The target is the bacterial ribonuclease VapC.

Target sequence: MMKLTLDSSVIIAALRKQEPMHHQCRLLLQQVKEGKYMALESAIVLVEVTAAIRRRTGSRRLARQVRENLLQLDFLFFLELTESRMNSAARIGERVSLKGMDAIIAQVAEEEDSVLVTLDREFAEKVAEIVSVEEVEKLLAEG

Starting minibinder: NELSEEEKERKERELNEEIEDNMEKFQEILKEYFKVEKELEAVEEEEEEEESEEGEEEAEELREELEKLEKEAKKYKDKIKKLIQEKDKVRQ

Predicted starting complex, target first:
Amino acid sequence: MMKLTLDSSVIIAALRKQEPMHHQCRLLLQQVKEGKYMALESAIVLVEVTAAIRRRTGSRRLARQVRENLLQLDFLFFLELTESRMNSAARIGERVSLKGMDAIIAQVAEEEDSVLVTLDREFAEKVAEIVSVEEVEKLLAEG
Amino acid sequence: NELSEEEKERKERELNEEIEDNMEKFQEILKEYFKVEKELEAVEEEEEEEESEEGEEEAEELREELEKLEKEAKKYKDKIKKLIQEKDKVRQ
Repeated sequence: MMKLTLDSSVIIAALRKQEPMHHQCRLLLQQVKEGKYMALESAIVLVEVTAAIRRRTGSRRLARQVRENLLQLDFLFFLELTESRMNSAARIGERVSLKGMDAIIAQVAEEEDSVLVTLDREFAEKVAEIVSVEEVEKLLAEG
Repeated sequence: NELSEEEKERKERELNEEIEDNMEKFQEILKEYFKVEKELEAVEEEEEEEESEEGEEEAEELREELEKLEKEAKKYKDKIKKLIQEKDKVRQ
């Protein structure tokens, strides 16, 4: 069984048609919905996606709808931001020069031994020494 | 009263195994849900063309199966979430 941790870039791309990787990220989420992968997410991703939609669209209503829809998806497992997890993320930040939010997301991939999926190449390159990382297009080719 | 590091590691391994087992069951349910959902779509397309009593009964049976699978999936999702929370407490 392959477990994935998707960062905010993947989910935002799946939600917004104007994103260059929109189609591919939508297909990946459909594969998760169909049971091919287990998606284990940091709860911070919920915050990041909601904030990004509010900022990019200017719409409170749309941001609320996205937040509510993400919480209702049966195929995304959001792990809580506990003190234990935040301490572990901080230790990742000691080992790898990362933005705080990126360290929090990487922590879930480390904890669950899942494959991190991101559209951010710098993030992927920085964490490749500590977690498994894979590209959306390669996951789609595998099946 | 407090667990040794070895005991914490053993409990974490046991929880990881239980989580993985329930995740596999959850994935099987999602795959079956998708299969039944596609079958229902095909039956509904035929029903729109021919309007048969047999097609209507088949569609209702598939809808009932989807509802059963959805409830079962939610049960496993809730169990997986509780096990993950329990694992986090052991790691503290």

All structures and binding effects here are computed, and only experiments could confirm them.

## Variant 1: K31H and F34N

Problem: On the binder's first helix, K31 rests against target G35, and F34 against target E34. What happens with K31H and F34N?

Solution: Predicted binding is weaker, so the starting sequence remains the working design. N34 still meets target E34, but H31 only grazes E34 and G35, and binder K77 loses its hydrogen bond to the target's L76 backbone. Looser packing may be responsible, though neither mutation is tested alone.

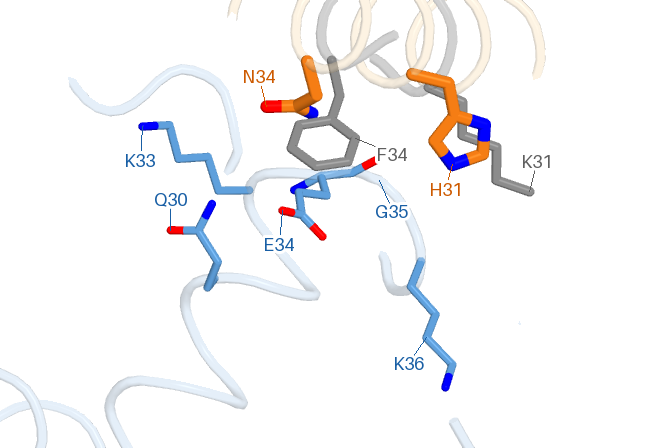
K31H and F34N near target K33, E34 and G35, with old side chains gray, new ones orange and target residues blue. Only one of the repeated predictions is pictured each time, with dashes for its possible hydrogen bonds; the description keeps to bonds found in a majority of the models.

## Variant 2: Q27V and K87L

Problem: Binder Q27 lies against target M1 and M38 and hydrogen-bonds to the G35 backbone. On the second helix, K87 forms a salt bridge with target E112. How do Q27V and K87L fare?

Solution: Computed binding drops sharply, and the pair is discarded. The binder can no longer be placed reliably on the target. Neither new side chain can form hydrogen bonds or salt bridges, so either mutation could be the cause.

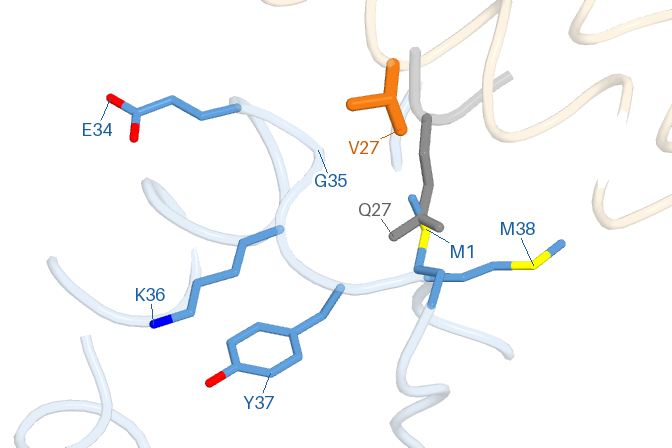
Q27V near target M1, G35 and M38.

## Variant 3: K31Q

Problem: Binder K31 leans on G35 in a target loop. What does K31Q do?

Solution: Predicted binding is about the same, and K31 stays. Q31 keeps the contact and adds a hydrogen bond to the G35 backbone. Elsewhere, binder K87 and D88 gain salt bridges while contacts with target L79 and T82 disappear, so the changes may cancel.

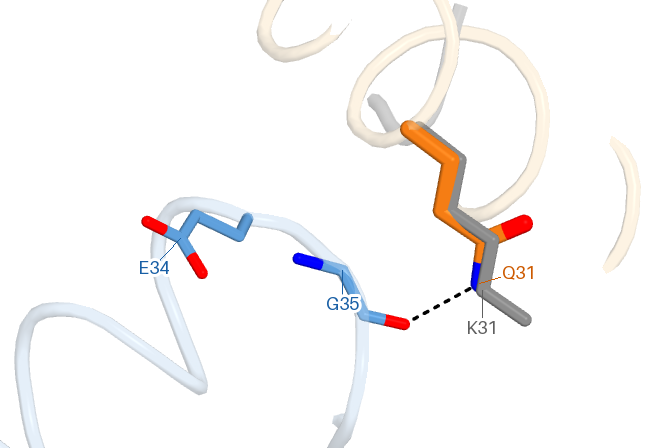
K31Q beside target E34 and G35.

## Variant 4: M23F and Q85M

Problem: Binder M23 nestles against target M1, M38 and L40, while binder Q85 hydrogen-bonds to target E80. What follows from M23F and Q85M?

Solution: The pair is expected to hurt and is dropped. F23 touches target Y37 in place of L40, binder F26 and Q27 lose M38, and M85 finds no lasting partner. A rigid ring may fit less well than flexible methionine, but the lost hydrogen bond could also matter.

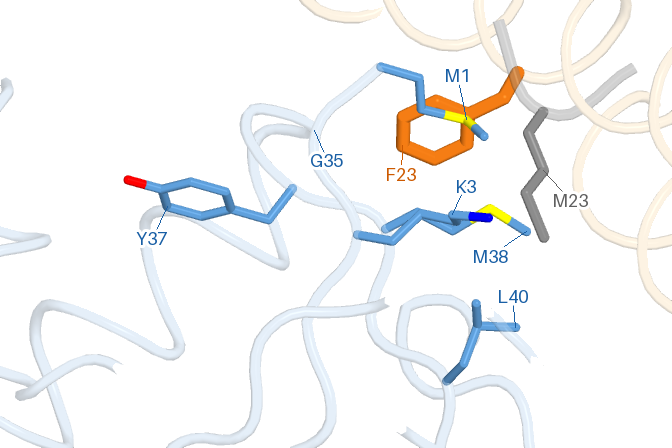
M23F among target M1, Y37, M38 and L40.

## Variant 5: K87R

Problem: Binder K87 pairs with target E112. Does K87R, which keeps the positive charge, change anything?

Solution: Predicted binding is much stronger, and this becomes the working design. R87 bridges to both E111 and E112, despite approaching the target's positive R85, which now pairs with binder D88. Arginine's broad guanidinium group probably suits this acidic helix better than lysine's compact amine.

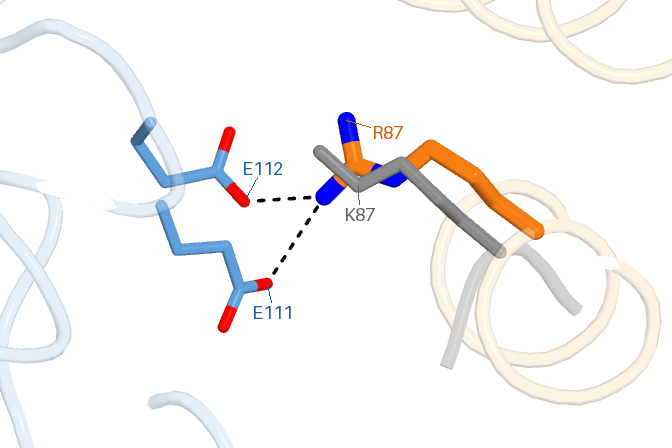
K87R beside target E111 and E112.

## Variant 6: K71A

Problem: K71, on the binder's second helix, has no lasting contact with the target. What is the effect of K71A?

Solution: Computed binding hardly moves, and the mutation is not kept. A71 is also out of contact, so shortening this side chain probably leaves the interface undisturbed.

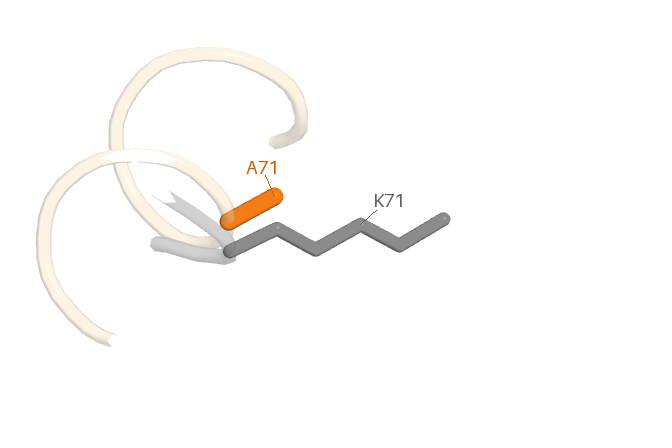
K71A, with no target residue near enough to show.

## Variant 7: S4T and E20D

Problem: Binder S4 sits in a loop with no regular target partner, and binder E20 touches target M1 in the working design. How do S4T and E20D compare?

Solution: They are level by the score, and neither is adopted. T4 stays clear of the target and D20 still reaches M1, so these conservative swaps appear to preserve what was there.

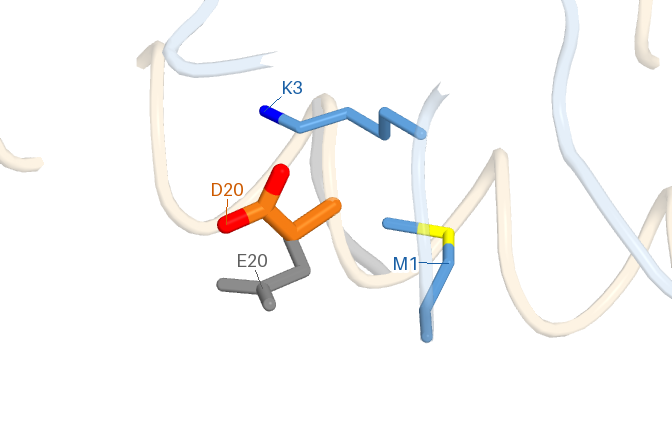
E20D near target M1 and K3.

## Variant 8: K81M and D88Q

Problem: Binder K81 has no stable target contact. Binder D88 pairs with target R85 but sits near the like-charged E111. What comes of K81M and D88Q?

Solution: Computed binding goes up, and both join R87 in the working design. M81 settles on target F77 and L79, Q88 rests on E111, and binder R91 hydrogen-bonds to the E111 backbone. Binder R87 loses its bridge to E111, and Q85 its bond to target E80. Added hydrophobic packing and reduced repulsion are both plausible explanations, and this variant cannot separate them.

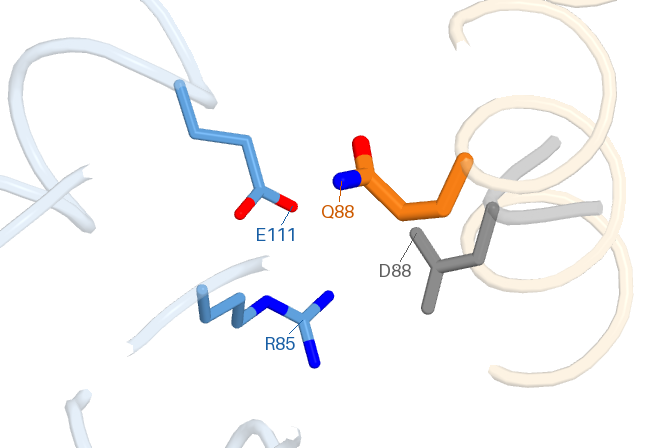
D88Q near target R85 and E111.

## Variant 9: E18Q and E41Q

Problem: E18 and E41, on the binder's first helix, hold no steady contact with the target. Does neutralizing them with E18Q and E41Q matter?

Solution: Predicted binding is essentially unchanged, so the glutamates stay. Neither glutamine engages the target, which suggests these charges contribute little to the interface.

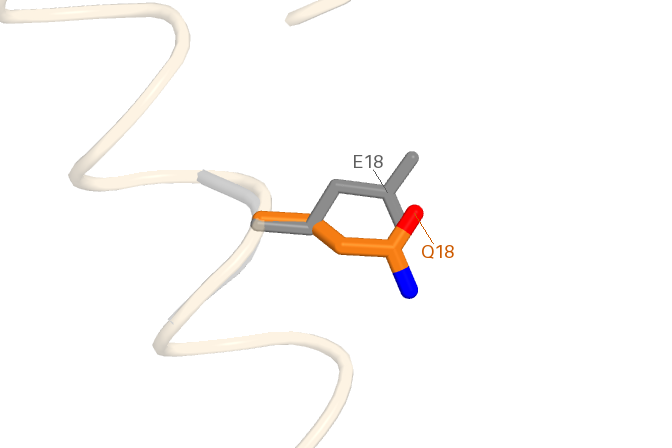
E18Q, with no target residue close enough to draw.

## Variant 10: Q27Y

Problem: Binder Q27 touches target M1 and M38 and now hydrogen-bonds to the backbone of G35 and K36. How does Q27Y perform?

Solution: It is far inferior by the score, and Q27 stays. Y27 touches M1 and G35 but lacks the backbone bonds. Binder M23 also loses target K3 and L40, and F26 loses M38. Tyrosine, like the valine in variant 2, probably cannot stand in for glutamine's amide, and its bulk may displace neighbors.

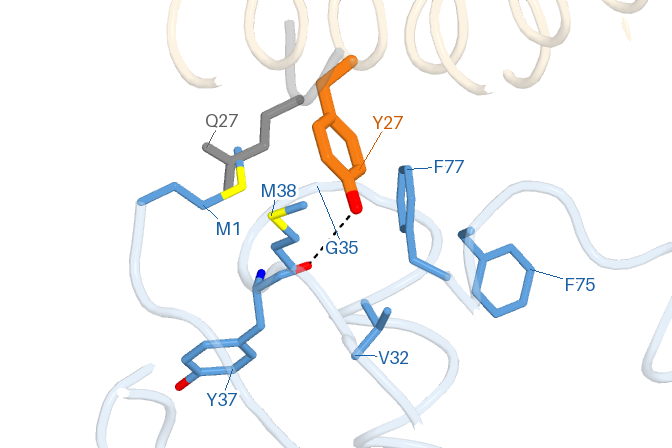
Q27Y near target M1, G35 and M38.

## Variant 11: E54G

Problem: E54, on the binder's second helix, has no persistent target partner. What happens with E54G?

Solution: Computed binding holds steady, and E54 is retained. G54 makes no lasting contact either. Glycine tends to destabilize helices, but any such cost does not show in this prediction.

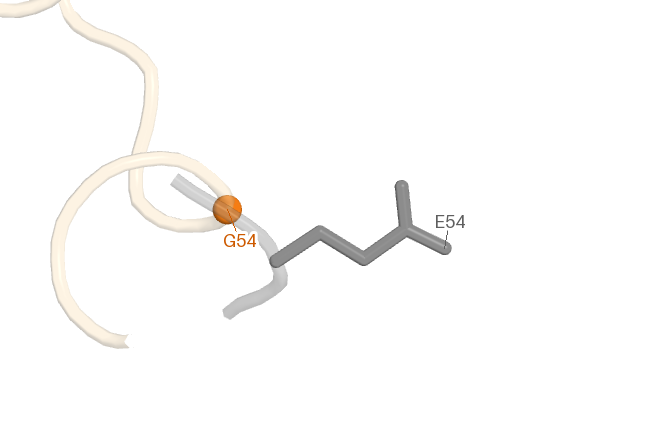
E54G, with the old binder overlaid on the new pose and no target residue near enough to show.

## Variant 12: R87K

Problem: In the working design, binder R87 forms a salt bridge with target E112. With M81 and Q88 present, what does R87K do?

Solution: Predicted binding is weaker, so arginine stays. K87 still bridges to E112, and binder Q88 even gains a hydrogen bond to E111, so the contacts do not explain the decline. The preference for arginine does agree with variant 5.

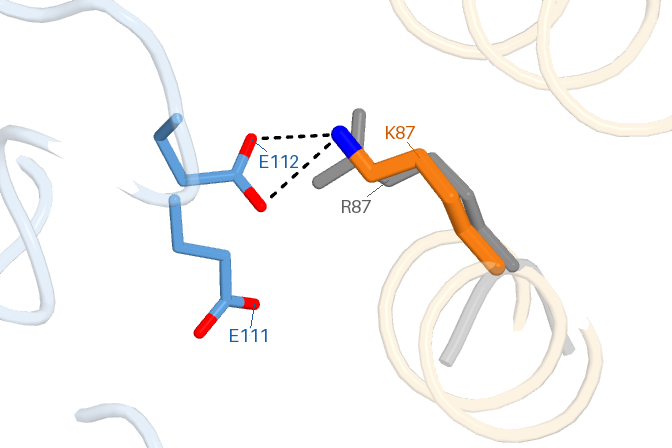
R87K beside target E111 and E112.

## Variant 13: N16Q and K31Q

Problem: Binder N16 has no steady target contact, and K31 still lies against target G35. How do N16Q and K31Q fare together?

Solution: They are expected to make little difference and are not carried forward. Q16 just brushes target K3, Q31 again hydrogen-bonds to the G35 backbone, and binder R87 regains E111. As in variant 3, the new backbone bond brings no evident benefit, perhaps because it merely replaces one with water.

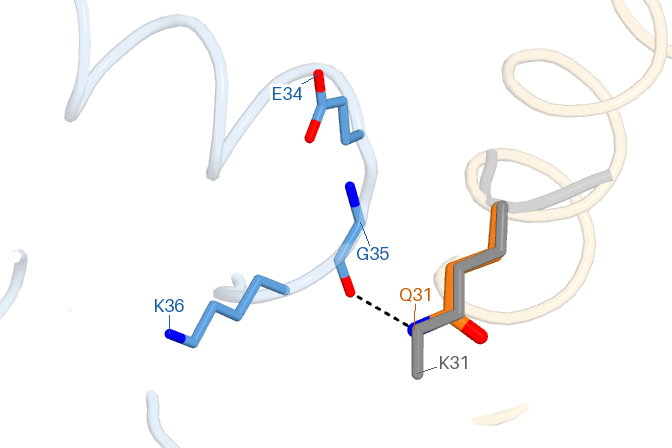
K31Q near target E34, G35 and K36.

## Variant 14: I80H

Problem: Binder I80 sits against the ring of F77 on a target strand. What is the result of I80H?

Solution: Computed binding falls steeply, and I80 is kept. H80 touches both F77 and M38, but binder F26 and Q27 lose M38, and M23 loses L40. The polar ring likely suits this hydrophobic patch poorly and crowds the first helix.

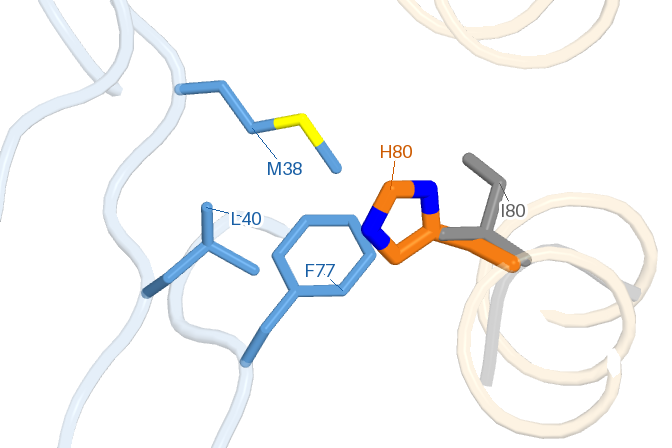
I80H among target M38, L40 and F77.

## Variant 15: I84R and Q92V

Problem: Binder I84 lightly touches target L40, L79, R85, E111 and E112, while binder Q92 skims target S84. What do I84R and Q92V bring?

Solution: Predicted binding is much weaker, and both are dropped. R84 forms a salt bridge with E112 and V92 still skims S84, but binder M23, Q27 and K31 lose L40, M38 and G35, respectively. A long, charged side chain near the hydrophobic patch may shift the binder, although Q92V cannot be ruled out.

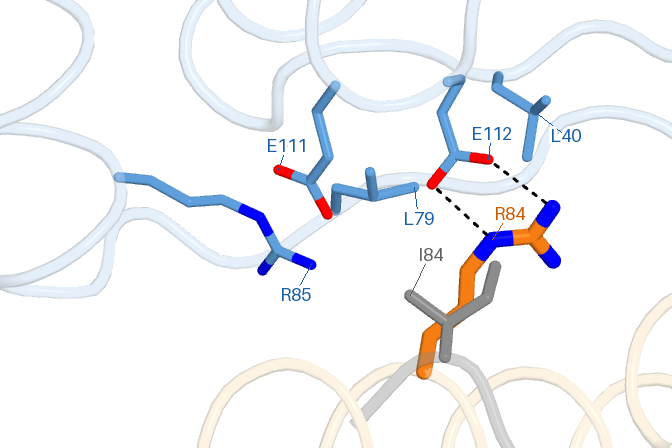
I84R among target L40, L79, R85, E111 and E112.

## Variant 16: Q88S

Problem: Binder Q88 rests on target E111. What changes with Q88S?

Solution: The two are comparable by the score, so Q88 stays. S88 only grazes target R85 and E111, while binder R87 regains its bridge to E111. Glutamine's packing seems dispensable here, or the restored bridge makes up for it.

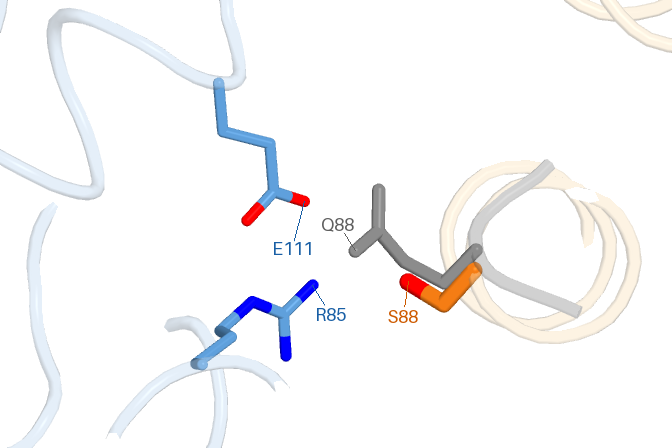
Q88S near target R85 and E111.

## What the predictions favor

The best design overall is variant 8, carrying K81M, K87R and D88Q. Its interface is modelled with confidence, and its predicted binding is much stronger than that of the starting design.

Final sequence: NELSEEEKERKERELNEEIEDNMEKFQEILKEYFKVEKELEAVEEEEEEEESEEGEEEAEELREELEKLEKEAKKYKDKIMKLIQERQKVRQ

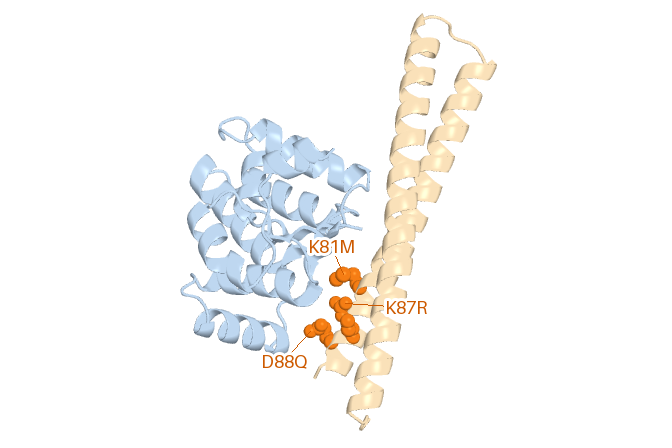
The final complex, with the target pale blue, the binder pale orange and side chains that differ from the start as orange spheres.

The predictions favor hydrophobic cover for target M1, M38, L40, F77 and L79, supplied by binder M23, F26, I80 and M81. Beside this patch, the target's loops offer backbone hydrogen bonds: binder Q27 reaches G35 and K36, and K77, never itself mutated, reaches L73, D74 and L76.

At the target's acidic E111 and E112, arginine is preferred over lysine at binder position 87. Neutral glutamine and serine do about equally well at 88, and binder R91 bonds to the E111 backbone. Mutations away from the interface have little predicted effect.

The clearest things to avoid are tyrosine at binder position 27 and histidine at 80. Phenylalanine at 23, valine at 27, arginine at 84 and leucine at 87 are also suspect, though each was tried only in a pair. New contacts tend not to help predicted binding when the packing around target M38 and L40 is lost.